# Recognition of a helical protein surface by a nanobody

A surface that mixes charged, polar and aliphatic side chains poses a double problem: a partner must cover the nonpolar groups while compensating the polar ones for any water it displaces. The largely helical site on a DUF2383 domain-containing protein from Fulvivirga is such a surface, and the binder here is a nanobody.

Target sequence: MNNKKTKIKQLIKKLKMAEEIYKRASIKVHDRPMTEYFAALANKKNGFIDTLVANSQLGQENVSIGVKDRFRVEMEKIGIEVNSILIRLNEFELMDFCIKREEELVSMYQNVLNEYDDQDFVEKMILDQLVYSKDILIRLNEKKDTYEYKY

Starting nanobody: QVQLVESGGGLVQAGGSLRLSCAASRRLIRGYDMAWFRQAPGKEREFVAKIATTDGSTTYGDSVKGRFTISRDNAEYLVYLQMDSLKPEDTAVYYCAAGNDYRGTGSASSFDYWGQGTQVTVSS

The predicted pose of the binder on its target:
């Protein structure tokens, strides 16, 4: 019971990290199609968080104001941590960072799936989001290949 | 802990058919790409087929496209490889594998979980 809630919370933290990474990526890259793509990815990750909060037990509990404030602070802290890391990366290093973090997200989705039965509504949402992450990785790896070392 | 077990290999005449089965753990079949690879003596391991567990899309190696079909039975945790119009060059040890093929290239390095393999021999 509580194991599902813990894993969903961990997944939401990873999704917030991904959202913040793609927001930063959209600002750092100079290629306009990539700027737009990264901005769209950030928005999509935010929507995934909203979907999980709305449709999991995490969003259905009666919680005190103090608990809601701690969750919001934790999300803001993730944003600060991401920014501190990414400020030092060039565009090529940023692409690698995005790929590695998205790979970790795929692994997290796969781990969360272990907690759900085949017909659970939440399992369907997790699978849909997992597929989206895998599609991101295909796209990012193709784009990384075109970035070739100029040197 | 045994996670992938192949079965169904054997001897078959050219032009014949054979179906391989892979019994996969629940964990692997629900969240990973499932694939078949093969290795003939003296050759490098070759990608045969992949099925994406999440959406069921399939990909095939050029040498087997049109002759082999990968499928799955999620209720029984089985992945199948139906092999039709078999040729002597299809002789190999066939491996079931699970992993994440993010580039779509069918690289063996993308697969972390492997069965022990089953021998398929196609006679002239």
């Amino acid at each position: 019971m509580n194991n599902k809630k813990t894993k969903i919370k961990q997944l939401i933290k990873k999704l917030k990290m991904a959202e913040e990474i793609y927001k930063r990526a959209s600002i750092k890259v100079h290629d306009r199609p990539m700027t737009e793509y990264f901005a769209a990815l950030a928005n999509k990750k935010n929507g995934f968080i909203d979907t999980l909060v709305a449709n999991s037990q995490l969003g259905q509990e009666n919680v005190s104001i103090g608990v809601k404030d701690r969750f919001r602070v934790e999300m803001e802290k993730i944003g600060i941590e991401v920014n501190s890391i990414l400020i030092r990366l060039n565009e090529f290093e940023l692409m690698d960072f995005c790929i590695k973090r998205e790979e970790e997200l795929v692994s997290m989705y796969q781990n969360v799936l272990n907690e759900y039965d085949d017909q659970d509504f939440v399992e369907k949402m997790i699978l849909d989001q997992l597929v989206y992450s895998k599609d991101i990785l295909i796209r990012l790896n193709e784009k990384k290949d075109t970035y070739e070392y100029k040197y | 802990q045994v996670q992938l077990v192949e079965s169904g290999g054997g001897l078959v005449q050219a032009g014949g058919s054979l179906r391989l089965s892979c019994a996969a753990s629940r964990r692997l079949i629900r969240g990973y790409d499932m694939a078949w690879f093969r290795q003939a003596p003296g050759k490098e391991r070759e990608f045969v087929a992949k099925i994406a567990t999440t959406d069921g899309s399939t990909t095939y190696g050029d040498s087997v496209k049109g002759r082999f079909t990968i499928s799955r039975d999620n209720a029984e945790y089985l992945v199948y490889l139906q092999m039709d119009s078999l040729k002597p060059e299809d002789t190999a040890v066939y491996y079931c594998a699970a992993g994440n093929d993010y580039r779509g290239t069918g690289s063996a390095s993308s697969f972390d979980y492997w069965g022990q393999g089953t021998q398929v021999t196609v006679s002239s």

All structures and outcomes are computed predictions, not laboratory measurements. Numbering is sequential along each chain and follows no antibody scheme. Each step mutates the template, meaning the best design so far, and is compared with it.

## The three binding loops against the helices

In step 1, introducing R to L at position 30 and T to W at position 54 is predicted to lower binding sharply. In the template, R30 of CDR1 forms salt bridges with target D118 and E123, while T54 of CDR2 rests against target V131. The variant has no reliable placement. Lost charge pairing or crowding by tryptophan could each be responsible.

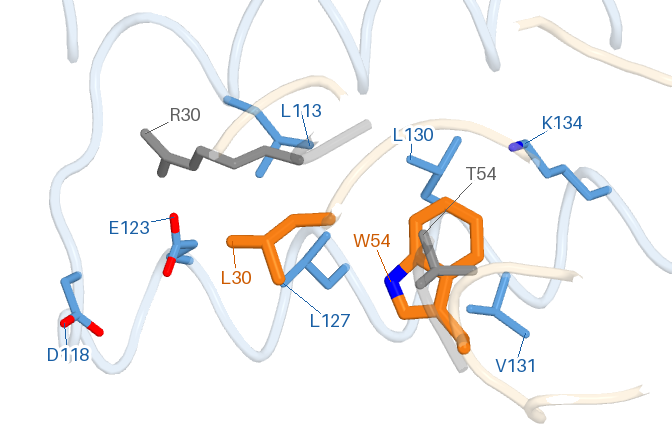
R to L at position 30 and T to W at position 54 near target D118, E123 and V131, with old side chains gray, new ones orange and target residues blue. Here and below, any dashes link polar atoms that lie close in one sampled model; the text counts only contacts that most of the models share.

In step 2, the modelled outcome of T to G at position 54 and Y to F at position 102 is improved engagement. Binder G54 only grazes target V131. In CDR3, F102 keeps the tyrosine's contacts with target E103, V106 and L137 and adds a main-chain hydrogen bond to the backbone of target I138. A ring without a hydroxyl may suit this partly aliphatic patch, although neither mutation is tested alone. Both enter the template.

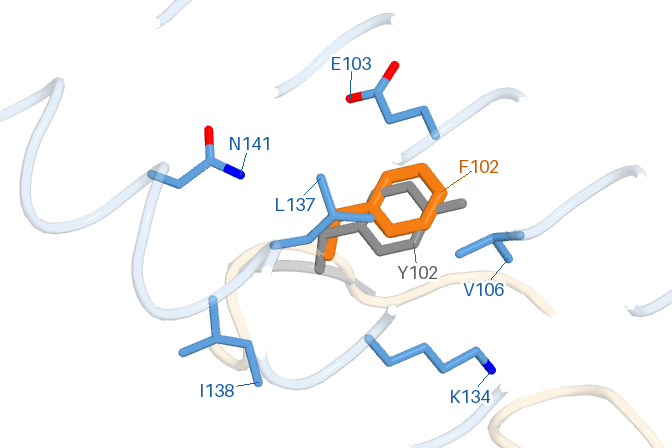
Y to F at position 102 beside target E103, V106, L137 and I138.

Relative to this template, step 3, G to Q at position 31 with T to E at position 53, seems in the model to strongly disfavor complex formation. Binder G31 makes a backbone hydrogen bond to target Q110, and binder T53 hydrogen-bonds to target K134. Glutamate could in principle pair with that lysine, but no convincing complex emerges.

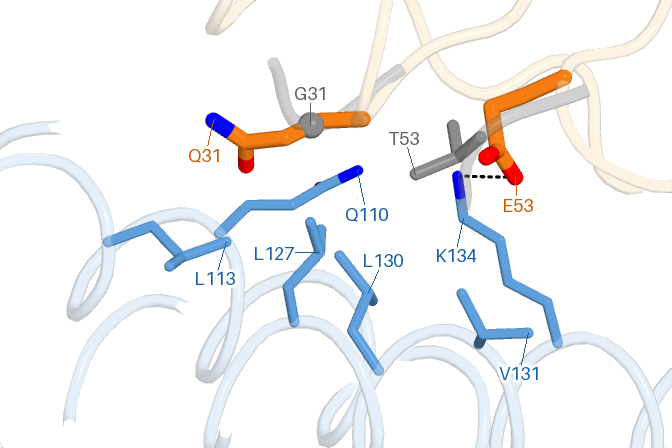
G to Q at position 31 and T to E at position 53 near target Q110 and K134.

The step 4 variant carries G to D at position 31 and F to Q at position 102, and its predicted affinity falls steeply. Its position on the target is uncertain. Glutamine is probably a poor substitute for a ring against target V106 and L137, and aspartate may disturb the backbone's approach to target Q110.

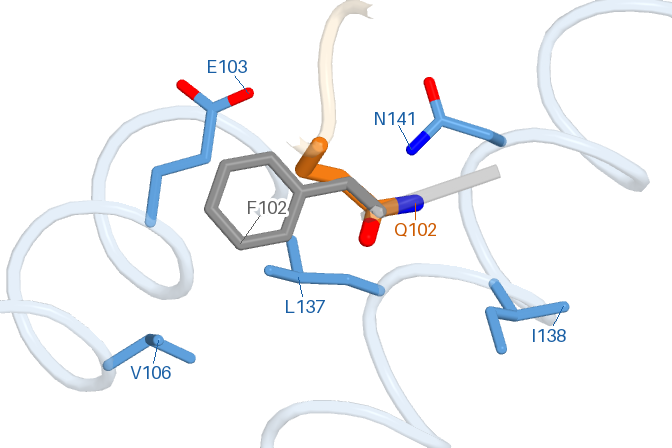
F to Q at position 102 beside target E103, V106 and L137.

In step 5, introducing G to P at position 31 and N to A at position 100 is expected to weaken binding greatly. Both original residues hydrogen-bond to target Q110. Proline restricts the backbone and lacks its amide hydrogen, while alanine has no polar side chain. Both bonds may therefore be lost, though the complex is too poorly defined to confirm this.

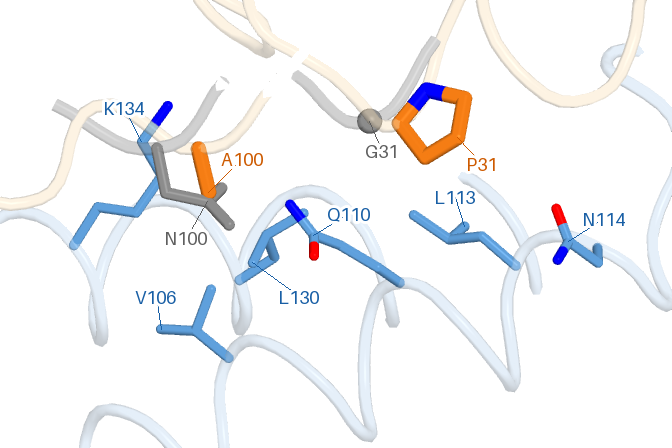
G to P at position 31 and N to A at position 100 around target Q110.

For step 6, the computed result of F to L at position 102 and R to N at position 103 is a large loss of engagement. In the template, R103 lies against target N141 and forms a salt bridge with target D145. Asparagine removes that charge, and leucine offers target V106 and L137 a smaller, branched surface. With no dependable structure, the two effects cannot be separated.

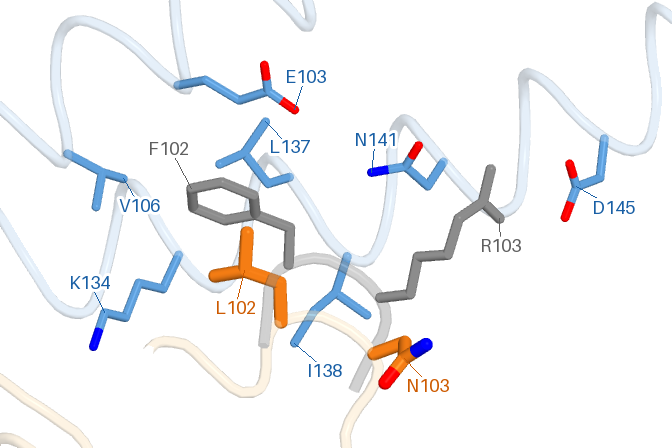
F to L at position 102 and R to N at position 103 near target V106, L137, N141 and D145.

## CDR1 and the charged contacts

Step 7, I to Y at position 29 with M to L at position 34, is predicted to favor complex formation relative to the template. Neither position touches the target steadily, before or after. Elsewhere, binder Y77 gains a hydrogen bond to target D118. The mutations may act indirectly by adjusting how CDR1 sits on the framework, and both are carried forward.

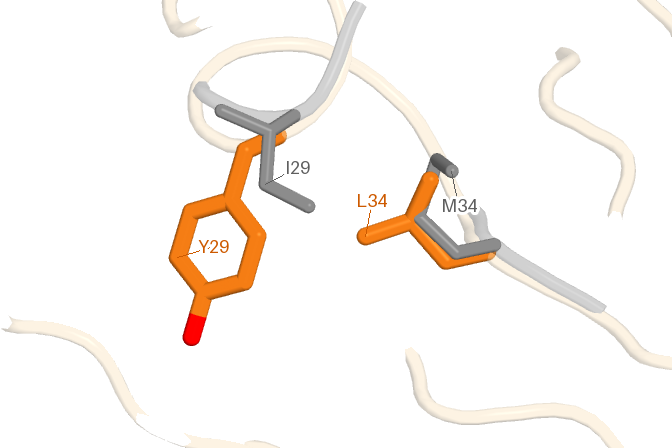
I to Y at position 29 and M to L at position 34, with no target residue close enough to draw.

With D to Y at position 33 and R to S at position 103, the step 8 variant roughly maintains its predicted affinity. Binder Y33 leans on target K134 in place of a salt bridge, and binder S103 gives up the contacts with target N141 and D145, along with an unfavorable closeness to target K144.

The nanobody also shifts. Its R27 leaves target N114 for the backbones of target L113 and Y116, while its R26 releases target Y116 and its R30 releases target D118. Gains may offset losses here, and the template stays unchanged.

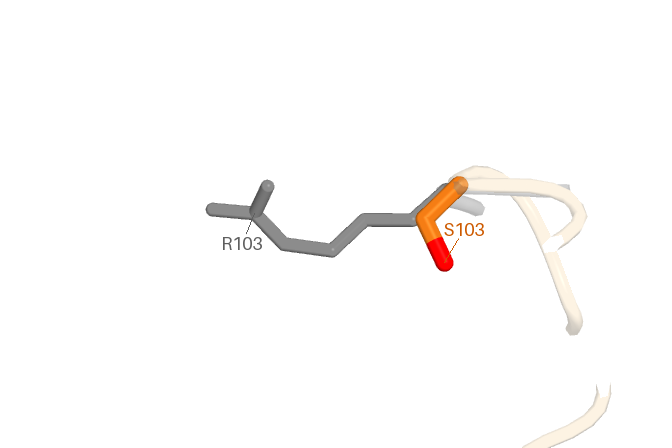
R to S at position 103, with the old binder laid onto the new pose and no target residue close enough to draw.

In step 9, introducing R to S at position 30 and T to I at position 53 is predicted to reduce binding severely. Binder S30 touches target L127 instead of pairing with D118 and E123, and binder I53 contacts target V131 and K134 without the former hydrogen bond. The nanobody moves, and its Y77 loses target D118. New links from binder R27 to target Y116 and from binder R103 to target E103 apparently fail to compensate.

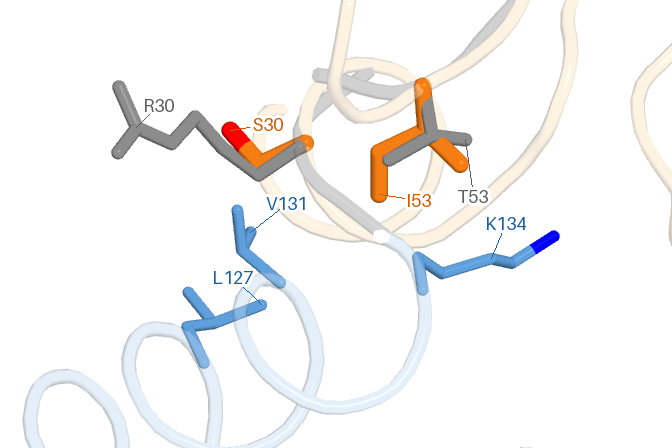
R to S at position 30 and T to I at position 53 near target L127, V131 and K134, with the old binder laid onto the new pose.

In step 10, the modelled outcome of R to L at position 26 and F to I at position 102 is a heavy loss of engagement. The template's R26 bonds to the backbone of target Y116, touches D117 and forms salt bridges with D118 and E123. Leucine cannot supply that polar chemistry, and isoleucine may fit against target V106 and L137 less well than a ring. The variant cannot be placed with confidence.

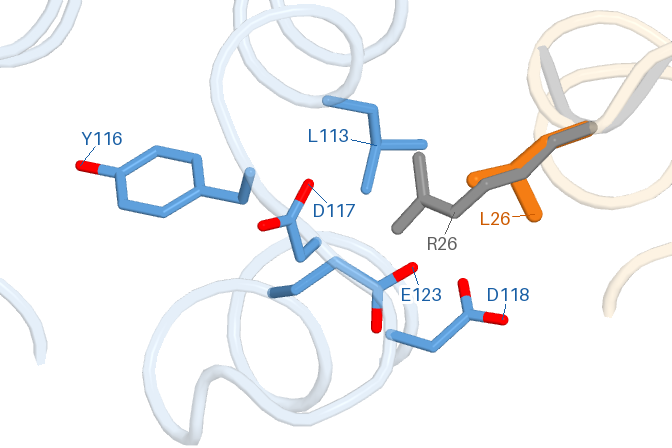
R to L at position 26 near target Y116, D118 and E123, with the variant laid onto the template's pose.

Compared with the template, step 11, Y to K at position 32 with R to F at position 103, appears in the model to disfavor the complex greatly. Binder Y32 normally covers target Q110, and binder R103 pairs with target D145. No clear binding mode remains. Since R103 is replaced without net cost in step 8, suspicion falls on the lysine, although phenylalanine at 103 could bring its own penalty.

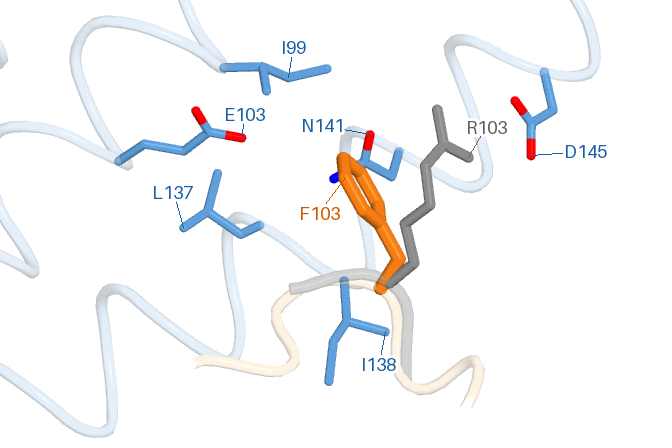
R to F at position 103 near target E103, N141 and D145, with the variant laid onto the template's pose.

## The central glutamine and its surroundings

The step 12 variant has R to Q at position 27 and N to S at position 100, and its computed affinity drops markedly. Binder Q27 scarcely reaches target N114, where arginine rested, and binder S100 only brushes target Q110, where asparagine made a hydrogen bond. Binder R26, R30 and Y77 also lose their bonds to target D118, suggesting that shorter side chains can loosen contacts beyond their own.

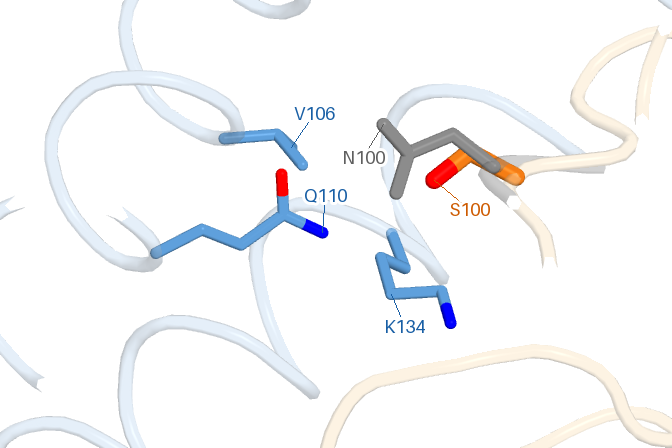
N to S at position 100 near target V106, Q110 and K134.

In step 13, introducing G to N at position 31 and G to A at position 99 is expected to lower binding drastically. In the template, G31 supplies the backbone bond to target Q110, whereas G99 only skims target K134. The variant finds no well-defined position. Either glycine may permit a close approach or loop shape that a side chain hinders.

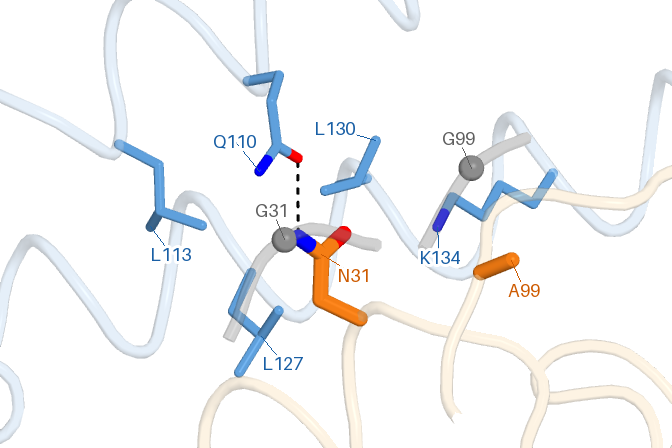
G to N at position 31 and G to A at position 99 near target Q110, L130 and K134.

## CDR3 from its tip to its base

For step 14, the predicted result of N to V at position 100 and G to L at position 104 is much poorer engagement. Valine cannot reproduce asparagine's hydrogen bond to target Q110. Binder G104 has only marginal contact with target I138, so leucine might instead disturb the loop's shape. No trustworthy complex is available to test either explanation.

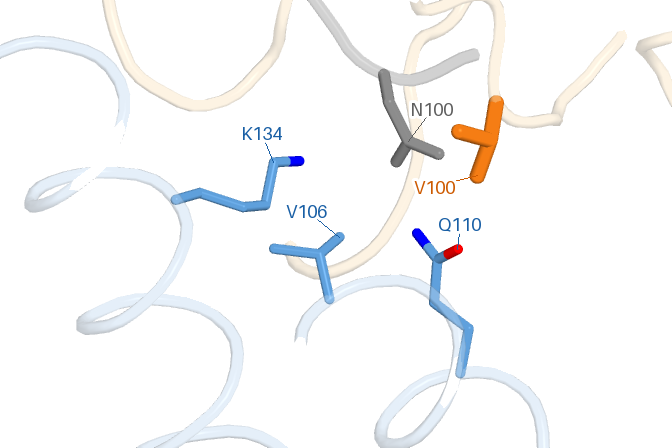
N to V at position 100 beside target V106, Q110 and K134.

Relative to the template, step 15, S to E at position 110 with F to Y at position 111, is computed to favor complex formation. Neither binder position has a steady target contact in either design, but the nanobody shifts. Its R27 leaves target N114 to lie against L113 and bond to the backbones of L113 and Y116. Binder R26 loses target Y116, and binder R30 loses target D118. The same exchange brings no gain in step 8, so these contacts alone do not explain the improvement. Both mutations are kept.

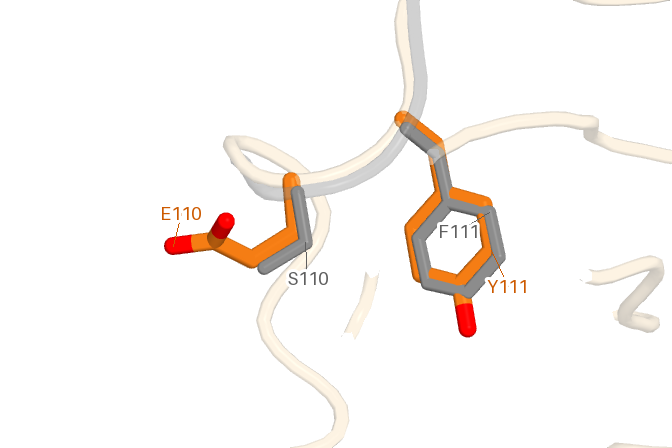
S to E at position 110 and F to Y at position 111, with the old binder laid onto the new pose and no target residue close enough to draw.

## The interface as a whole

The best design combines the mutations of steps 2, 7 and 15, giving Y29, L34, G54, F102, E110 and Y111. It is predicted to bind far better than the starting nanobody, through a confidently modelled interface.

Final nanobody: QVQLVESGGGLVQAGGSLRLSCAASRRLYRGYDLAWFRQAPGKEREFVAKIATGDGSTTYGDSVKGRFTISRDNAEYLVYLQMDSLKPEDTAVYYCAAGNDFRGTGSASEYDYWGQGTQVTVSS

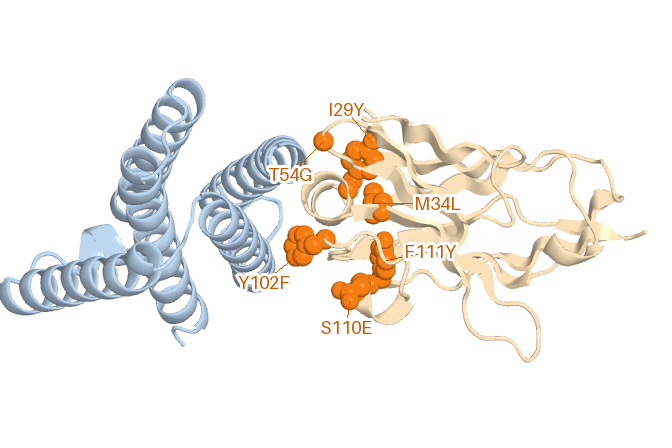
The whole final complex, with the target pale blue, the binder pale orange and side chains that differ from the start as orange spheres.

Because the mutations come in pairs, preferences at single positions remain inferences. The predictions favor arginines at binder positions 26, 27 and 30, facing the target's acidic D118, E123 and D128. Around target Q110, they favor glycine at 31, tyrosine at 32 and a hydrogen-bonding asparagine at 100. Against target V106 and L137, they favor an aromatic ring at 102, with phenylalanine in the best design.

The salt bridges of binder D33 and R103, finally to target K134 and E103, appear more negotiable, and positions outside the contact surface can offer gains. The changes to avoid are neutralizing the CDR1 arginines, adding a side chain at 31, removing the amide at 100 and replacing the ring at 102 with an aliphatic or amide side chain.